A patch of helical surface rich in leucine, with glutamates and a threonine set among the nonpolar side chains, poses a mixed problem: a binder has to cover the greasy groups while leaving the polar ones a partner or access to water. Here the patch belongs to an anti-sigma factor antagonist from Gammaproteobacteria, and the binder is a nanobody. All structures are modelled, and every effect on binding comes from a computed interface score rather than an experiment.

Target sequence: MLLKHRTQDNVDIVELGGRLVMADAAQARSELLAVVRRGTGRLVVDLSDVGFVDSSGLSVLIAAFKAIEERSGKMVLAGLSPEIQALLELTRLNEIFLVFADAERAVEYLVSAE

Starting nanobody: EVQLLESGGGEVQPGGSLRLSCAASGFTVSDYYMSWYRQAPGKQREWVSTINPEGRTYYAESVKGRFTISRDNAKNTLYLQMSSLRAEDTAVYYCAKITVSRSDELEILYSWGQGTLVTVKP

A model of the two together, with the target as the first chain:
Amino acid sequence: MLLKHRTQDNVDIVELGGRLVMADAAQARSELLAVVRRGTGRLVVDLSDVGFVDSSGLSVLIAAFKAIEERSGKMVLAGLSPEIQALLELTRLNEIFLVFADAERAVEYLVSAE
Amino acid sequence: EVQLLESGGGEVQPGGSLRLSCAASGFTVSDYYMSWYRQAPGKQREWVSTINPEGRTYYAESVKGRFTISRDNAKNTLYLQMSSLRAEDTAVYYCAKITVSRSDELEILYSWGQGTLVTVKP
């Protein structure tokens, strides 16, 4: 699993790649939480290169969401496959996360909301 | 006891069609997220399609427009209608019931059938 981090318009963009499953979840959690701690308080998690997410992967996203809420920031998701969209519905995480088609639209949202 | 029994697999020519069935017992199909997955030789299990309790359907991009997931509530059976089949569709196809455990942590739980083999010959 690869994590790429960049900053655009004072928004942190984290691109996750590969599979977000138990084998990679601990490292993904650690790296994503580091971005939340050090970052701007505005976070896009781009899942466009993620082919599969299990319960452990969803927990990583929840942990990041909780962490950014603790610093009064905002986290949104981008680039979800239809499978991941169905999982968000099944778990009711679609009631918590805002989801955008791509990172560019997510950044536009976060910039305009401040 | 939850049981999922797949059938309808077989050999087919490229461009052909098959309909897979998954007879369910021990639960009502329309109450759950139900899915088809497939596993090609040497590859990891891959999501194909999902239908939710409200009847909304989701498809992998590789099968969109060619496969249709459906169910027959009277027969408590899930279906996958496959058309325009290609060599890359060759796989064992699995029916799955998907639920969420909320007792301690969020956990996605799968109940699997035994699978049915689909072979698309060159």

Numbering is sequential along each chain, with no antibody scheme, and residues are the binder's unless labelled as the target's. At the start, Y33 in CDR1 and R56 and Y58 in CDR2 make polar contacts with target E89. From CDR3, I98, V100, L106 and I108 cover the area around target L90 and T91, while framework Y37, Q44 and W47 reach target R19, P82 and E83 between them. Each variant is built on and compared with the incumbent, the best design so far.

The first variant pairs V100I with I108A in CDR3 and is predicted to bind more weakly. In the incumbent, V100 rests on target L90 and T91, while I108 lies against target L58, L87 and T91 and makes a backbone hydrogen bond to target S55. Alanine would plausibly give up much of that nonpolar contact, but the variant has no reliable modelled pose to confirm it.

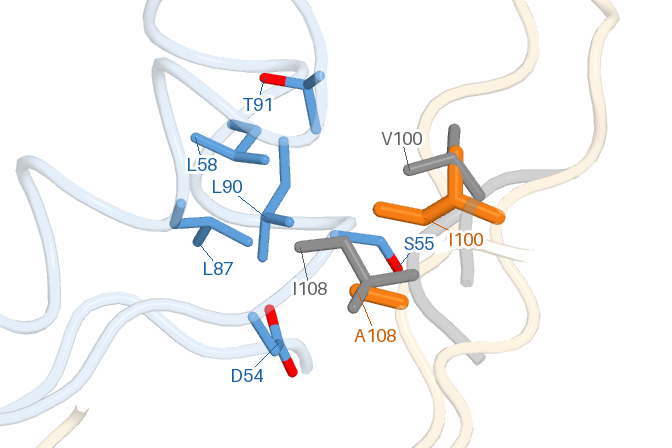
I108A and V100I are shown near target S55, L58, L87, L90 and T91, with old side chains gray, new ones orange and target residues blue. Only one of the repeated predictions is pictured each time, with dashes for its possible hydrogen bonds; a bond that most other predictions lack is treated as absent in the text.

Y33W in CDR1 with Y58F in CDR2 is expected to enhance affinity, and both swaps are carried forward. Each tyrosine had hydrogen bonded to target E89. Now W33 covers target A86, E89 and L90, and F58 meets target Q85, A86 and E89. Broad aromatic contact along the helix may outweigh the lost hydrogen bonds, though neither swap can be credited alone. The gain comes even as Y37 loses its hydrogen bond to target E83, Q44 its packing against target R19, and I108 its contact with target L87.

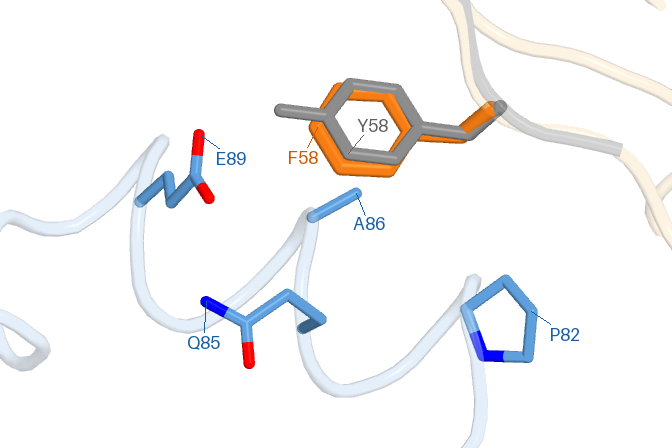
Y58F is shown with target P82, Q85, A86 and E89.

The adjacent CDR2 swaps F58L and Y59W are far inferior by the score. F58 had laid its ring along the target helix, whereas Y59 only grazed target P82. Leucine may cover too little of the helix, or tryptophan may be hard to accommodate next door. The variant cannot be placed with confidence, so both remain guesses.

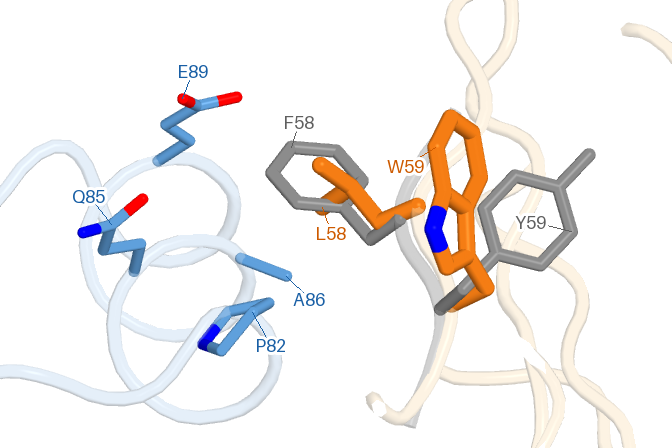
F58L and Y59W appear beside target P82, Q85, A86 and E89.

Combining the reversion W33Y with V100L and R102I in CDR3 is computed to be strongly unfavorable. W33 and V100 both touched target L90, while R102 had no lasting partner. No dependable pose emerges, but reshaping two neighbors of the same leucine could spoil the fit around it.

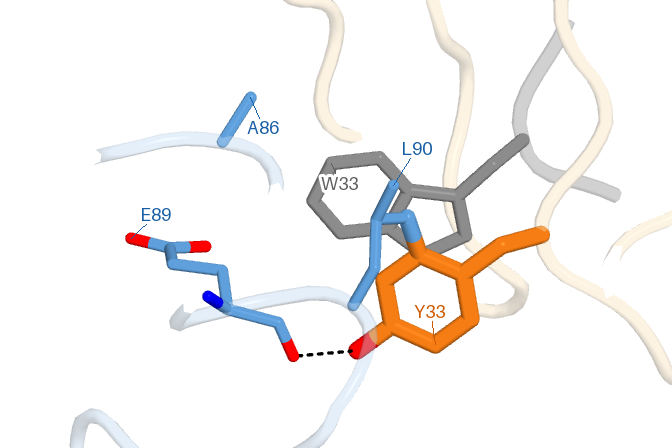
W33Y is shown with target A86, E89 and L90.

With R102Q, E107N and Y110R, all in CDR3, the nanobody is predicted to bind much more weakly. The old contacts do little to explain this: R102 had no steady one, E107 brushed target S55, and Y110 brushed target L87. The new pose is uncertain. Each swap alters a charge, which might disturb the loop's own shape.

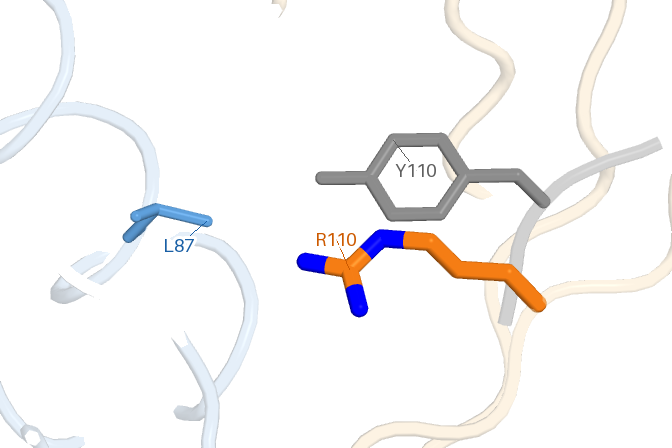
Y110R appears next to target L87.

F58V, V100I and I108V together are expected to reduce affinity sharply. The swaps remove the CDR2 ring from target Q85, A86 and E89, add a carbon beside target L90, and trim one beside target T91. All three side chains remain nonpolar, yet no convincing complex is modelled, which suggests that shape matters as well as greasiness.

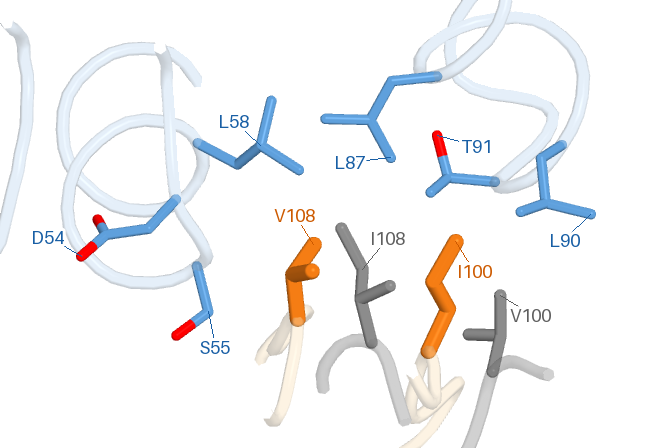
I108V and V100I are shown among target S55, L58, L87, L90 and T91.

V29F in CDR1 with I98M in CDR3 is superior by the score and becomes the incumbent. Position 29 has no steady target contact before or after, and M98 sits against target L90 as isoleucine did. Elsewhere, I108 regains target L87. Flexible, unbranched methionine may settle more easily against the leucine, or F29 may support the loops from within; the pair does not separate these ideas.

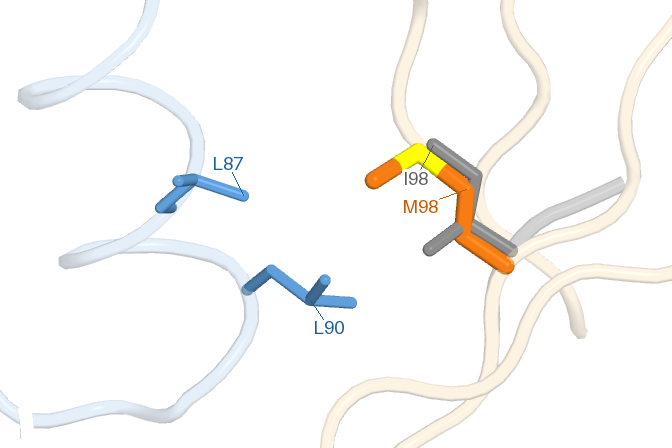
I98M is shown with target L87 and L90.

A variant carrying W33K, I108W and Y110M is computed to be highly unfavorable. W33 had covered target A86, E89 and L90, and I108 had fitted against target L87, L90 and T91, with Y110 at the fringe. Lysine could in principle pair with the glutamate but offers no flat ring, and tryptophan may be too bulky for the CDR3 slot. There is no trustworthy pose to test either reading.

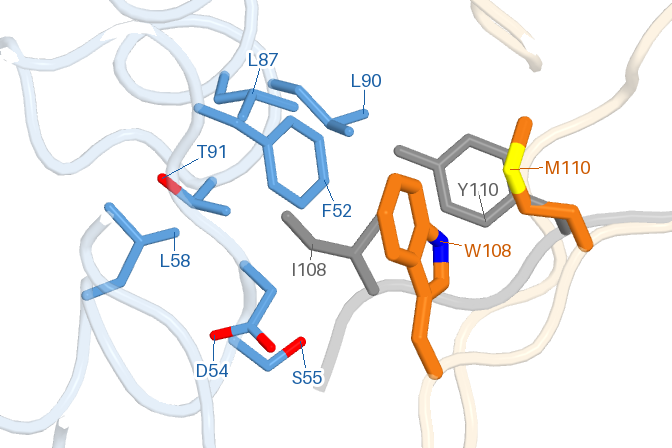
I108W and Y110M, laid onto the earlier design's pose, appear near target F52, S55, L58, L87, L90 and T91.

W33N in CDR1 and L106H in CDR3 leave the design far inferior by the score. L106 had contacted target L58 and T91, so both swaps put polar groups where large nonpolar surfaces met the target. Burying such groups costs them their water, a plausible penalty here, although the variant's placement is unresolved.

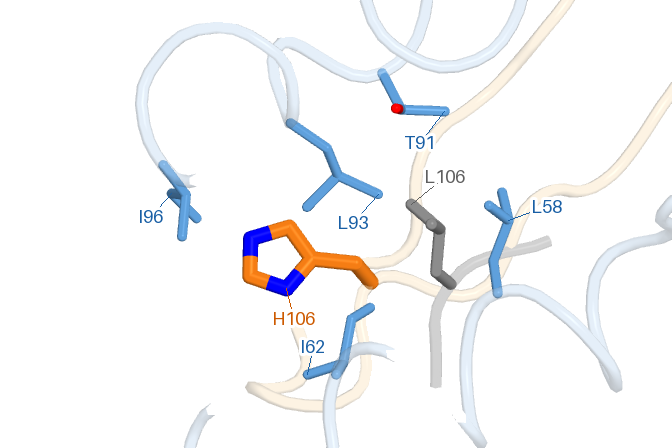
L106H is shown with target L58, I62, T91, L93 and I96.

The combination of W33F, F58W and M98I is predicted to bind more weakly. The smaller F33 keeps target E89 and L90 but loses target A86, which binder T50 now touches. W58 trades target Q85 for target P82, and I98 still meets target L90. Aromatic rings at 33 and 58 thus remain in contact, but the larger ring may be better placed in CDR1. Losing the methionine could also contribute.

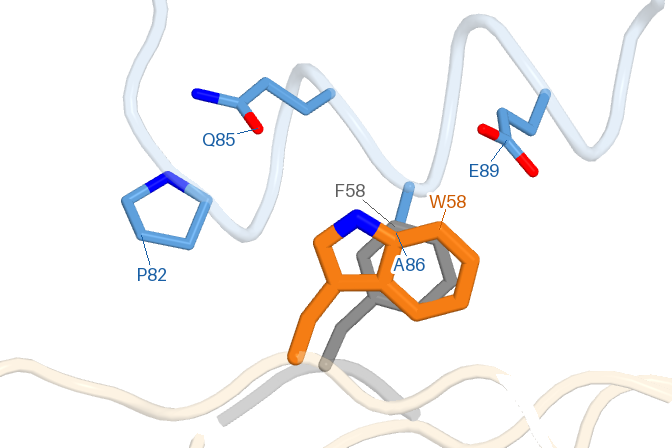
F58W appears beside target P82, Q85, A86 and E89.

Making F58L, V100I and Y110V at once is expected to reduce affinity greatly. One lost ring lay along the target helix and the other skimmed target L87, while V100 sat against target L90 and T91. The modelling settles on no clear pose. A second large drop involving F58L is consistent with a need for a ring there, though other swaps accompany it both times.

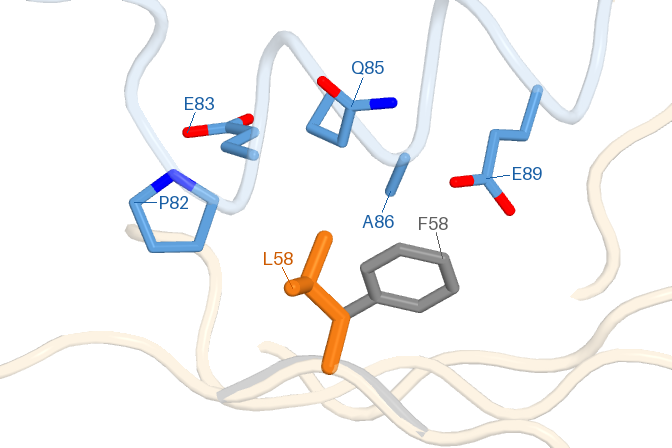
F58L, laid onto the earlier design's pose, is shown with target P82, E83, Q85, A86 and E89.

F58W in CDR2 plus V100Y in CDR3 is far inferior by the score. Both swaps enlarge side chains that already touch the target, and no reliable pose results. Since W58 was accommodated in an earlier model, suspicion leans toward tyrosine, which may not fit valine's place beside target L90 and T91.

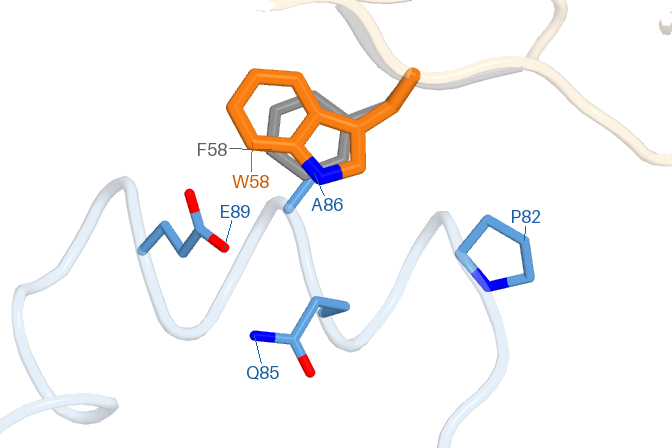
F58W, superimposed on the earlier design's pose, appears with target P82, Q85, A86 and E89.

The pair R56K and Y110N is predicted to bind far more weakly. In CDR2, R56 had both lain against target E89 and formed a salt bridge with it. Lysine keeps the charge but lacks the flat guanidinium group that suits a carboxylate. However, the pose is uncertain, and every variant that replaces Y110 has fallen steeply, so that lightly contacting CDR3 residue may matter as much.

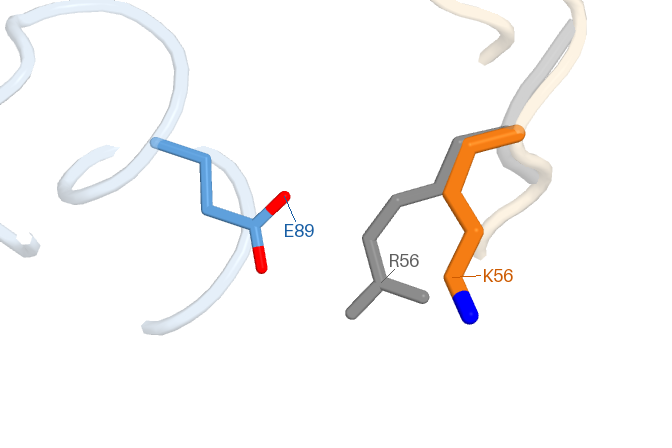
R56K, laid onto the earlier design's pose, is shown with target E89.

S101T, S103G and L109S, all in CDR3, are computed to be favorable and pass into the incumbent. None of these positions touches the target steadily, before or after. Their neighbor R102, however, now lies against target T91 and hydrogen bonds to its backbone, while I108 loses target L87. The effect appears indirect: glycine permits backbone angles that other residues resist, and the swaps together may let the loop bring its arginine into reach.

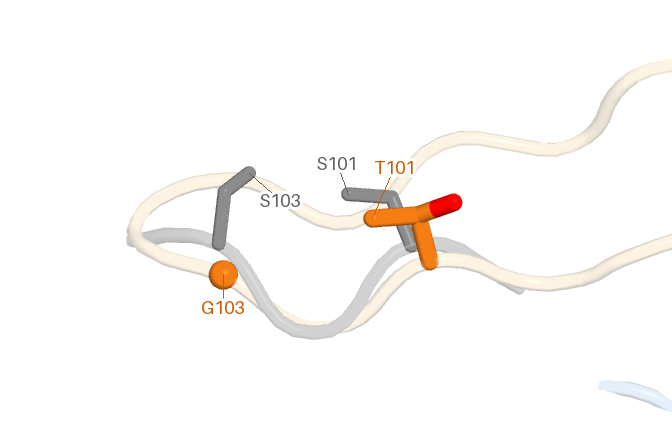
S101T and S103G are shown, with no target residue close enough to be drawn.

R102Y with L106H in the same loop is expected to reduce affinity. Y102 still touches target T91 but lacks arginine's hydrogen bond to the backbone. H106 keeps target T91 and exchanges target L58 for target L93, and R56 no longer packs against target E89. Either the missing hydrogen bond or a polar ring among leucines could account for the decline.

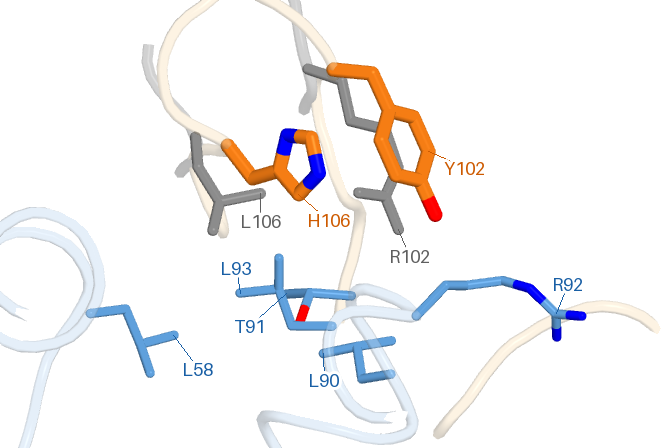
L106H and R102Y appear among target L58, L90, T91, R92 and L93.

Swapping in F58Y in CDR2 and S109F in CDR3 is inferior by the score. Y58 recovers its hydrogen bond to target E89 but loses target Q85, and R56 gives up its packing against target E89. F109, like the serine, has no steady contact. A hydrogen bond to an exposed glutamate competes with water and may gain little, although an effect of F109 on the loop is also possible.

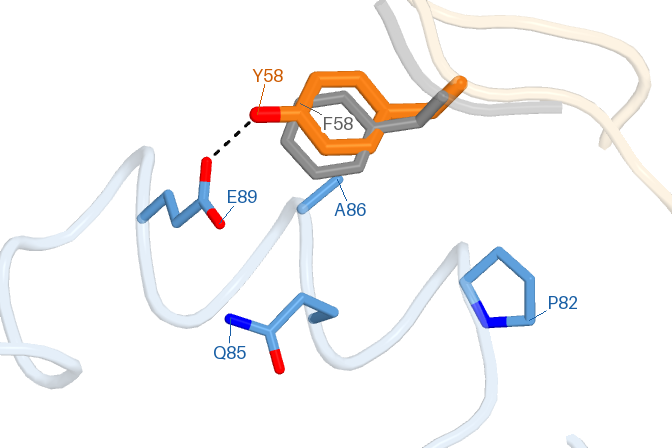
F58Y is shown with target P82, Q85, A86 and E89.

Y59L in CDR2 with V100Y in CDR3 is computed to be strongly unfavorable. Y100 keeps target T91 but loses target L90, and L59 gives up tyrosine's faint touch on target P82. The binder shifts: L106 reaches target I62, while R56 and R102 lose their packing against target E89 and T91, respectively. This fits the earlier suspicion that tyrosine is too large at 100, though Y59L may share the blame.

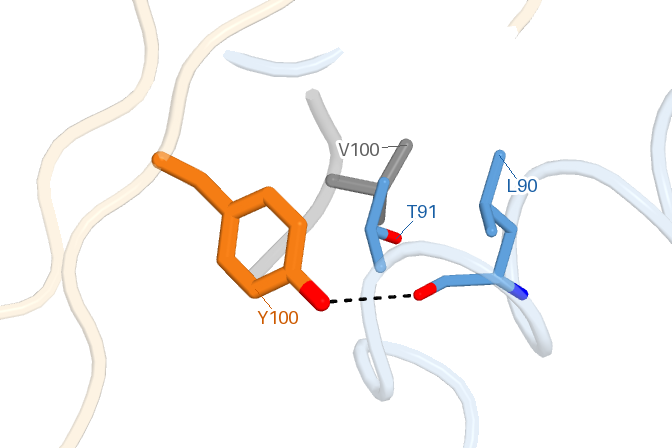
V100Y is shown with target L90 and T91, with the old binder laid onto the new pose.

The best design overall carries V29F, Y33W, Y58F, I98M, S101T, S103G and L109S. It is predicted to bind much more tightly than the starting nanobody, and its interface is modelled with moderate confidence.

Final nanobody: EVQLLESGGGEVQPGGSLRLSCAASGFTFSDYWMSWYRQAPGKQREWVSTINPEGRTFYAESVKGRFTISRDNAKNTLYLQMSSLRAEDTAVYYCAKMTVTRGDELEISYSWGQGTLVTVKP

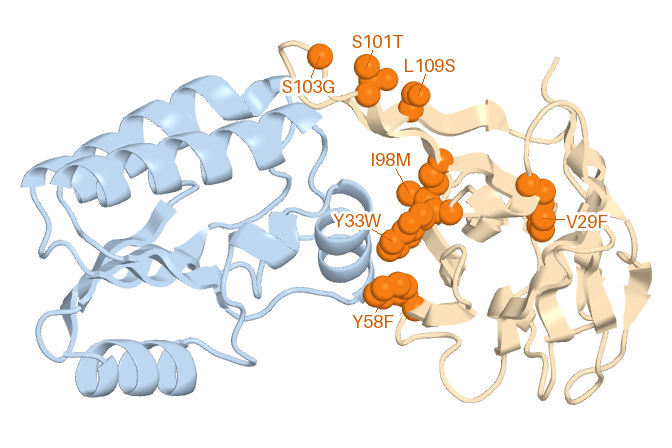
The whole final complex is shown with the target pale blue, the binder pale orange and the side chains that differ from the start as orange spheres.

The predictions favor a binder that lays aromatic rings along the target helix from P82 to L90: tryptophan at 33, phenylalanine at 58 and framework W47, with arginine at 56 supplying the countercharge for target E89. Around target L58, L90 and T91, they favor nonpolar side chains of modest size, namely M98, V100, L106 and I108, the last also making a backbone hydrogen bond to target S55. They also favor a CDR3 that lets R102 reach the backbone of target T91, which seems to depend on residues outside the interface.

Because the swaps always come in groups, the warnings about single positions are inferences. The predictions argue against aliphatic residues at 58, lysine or asparagine at 33, anything larger than valine at 100, histidine at 106, resizing I108, and replacing R56, R102 or even the peripheral Y110. On this surface they lean toward closely fitted nonpolar contact, supported by a few well-placed polar bonds.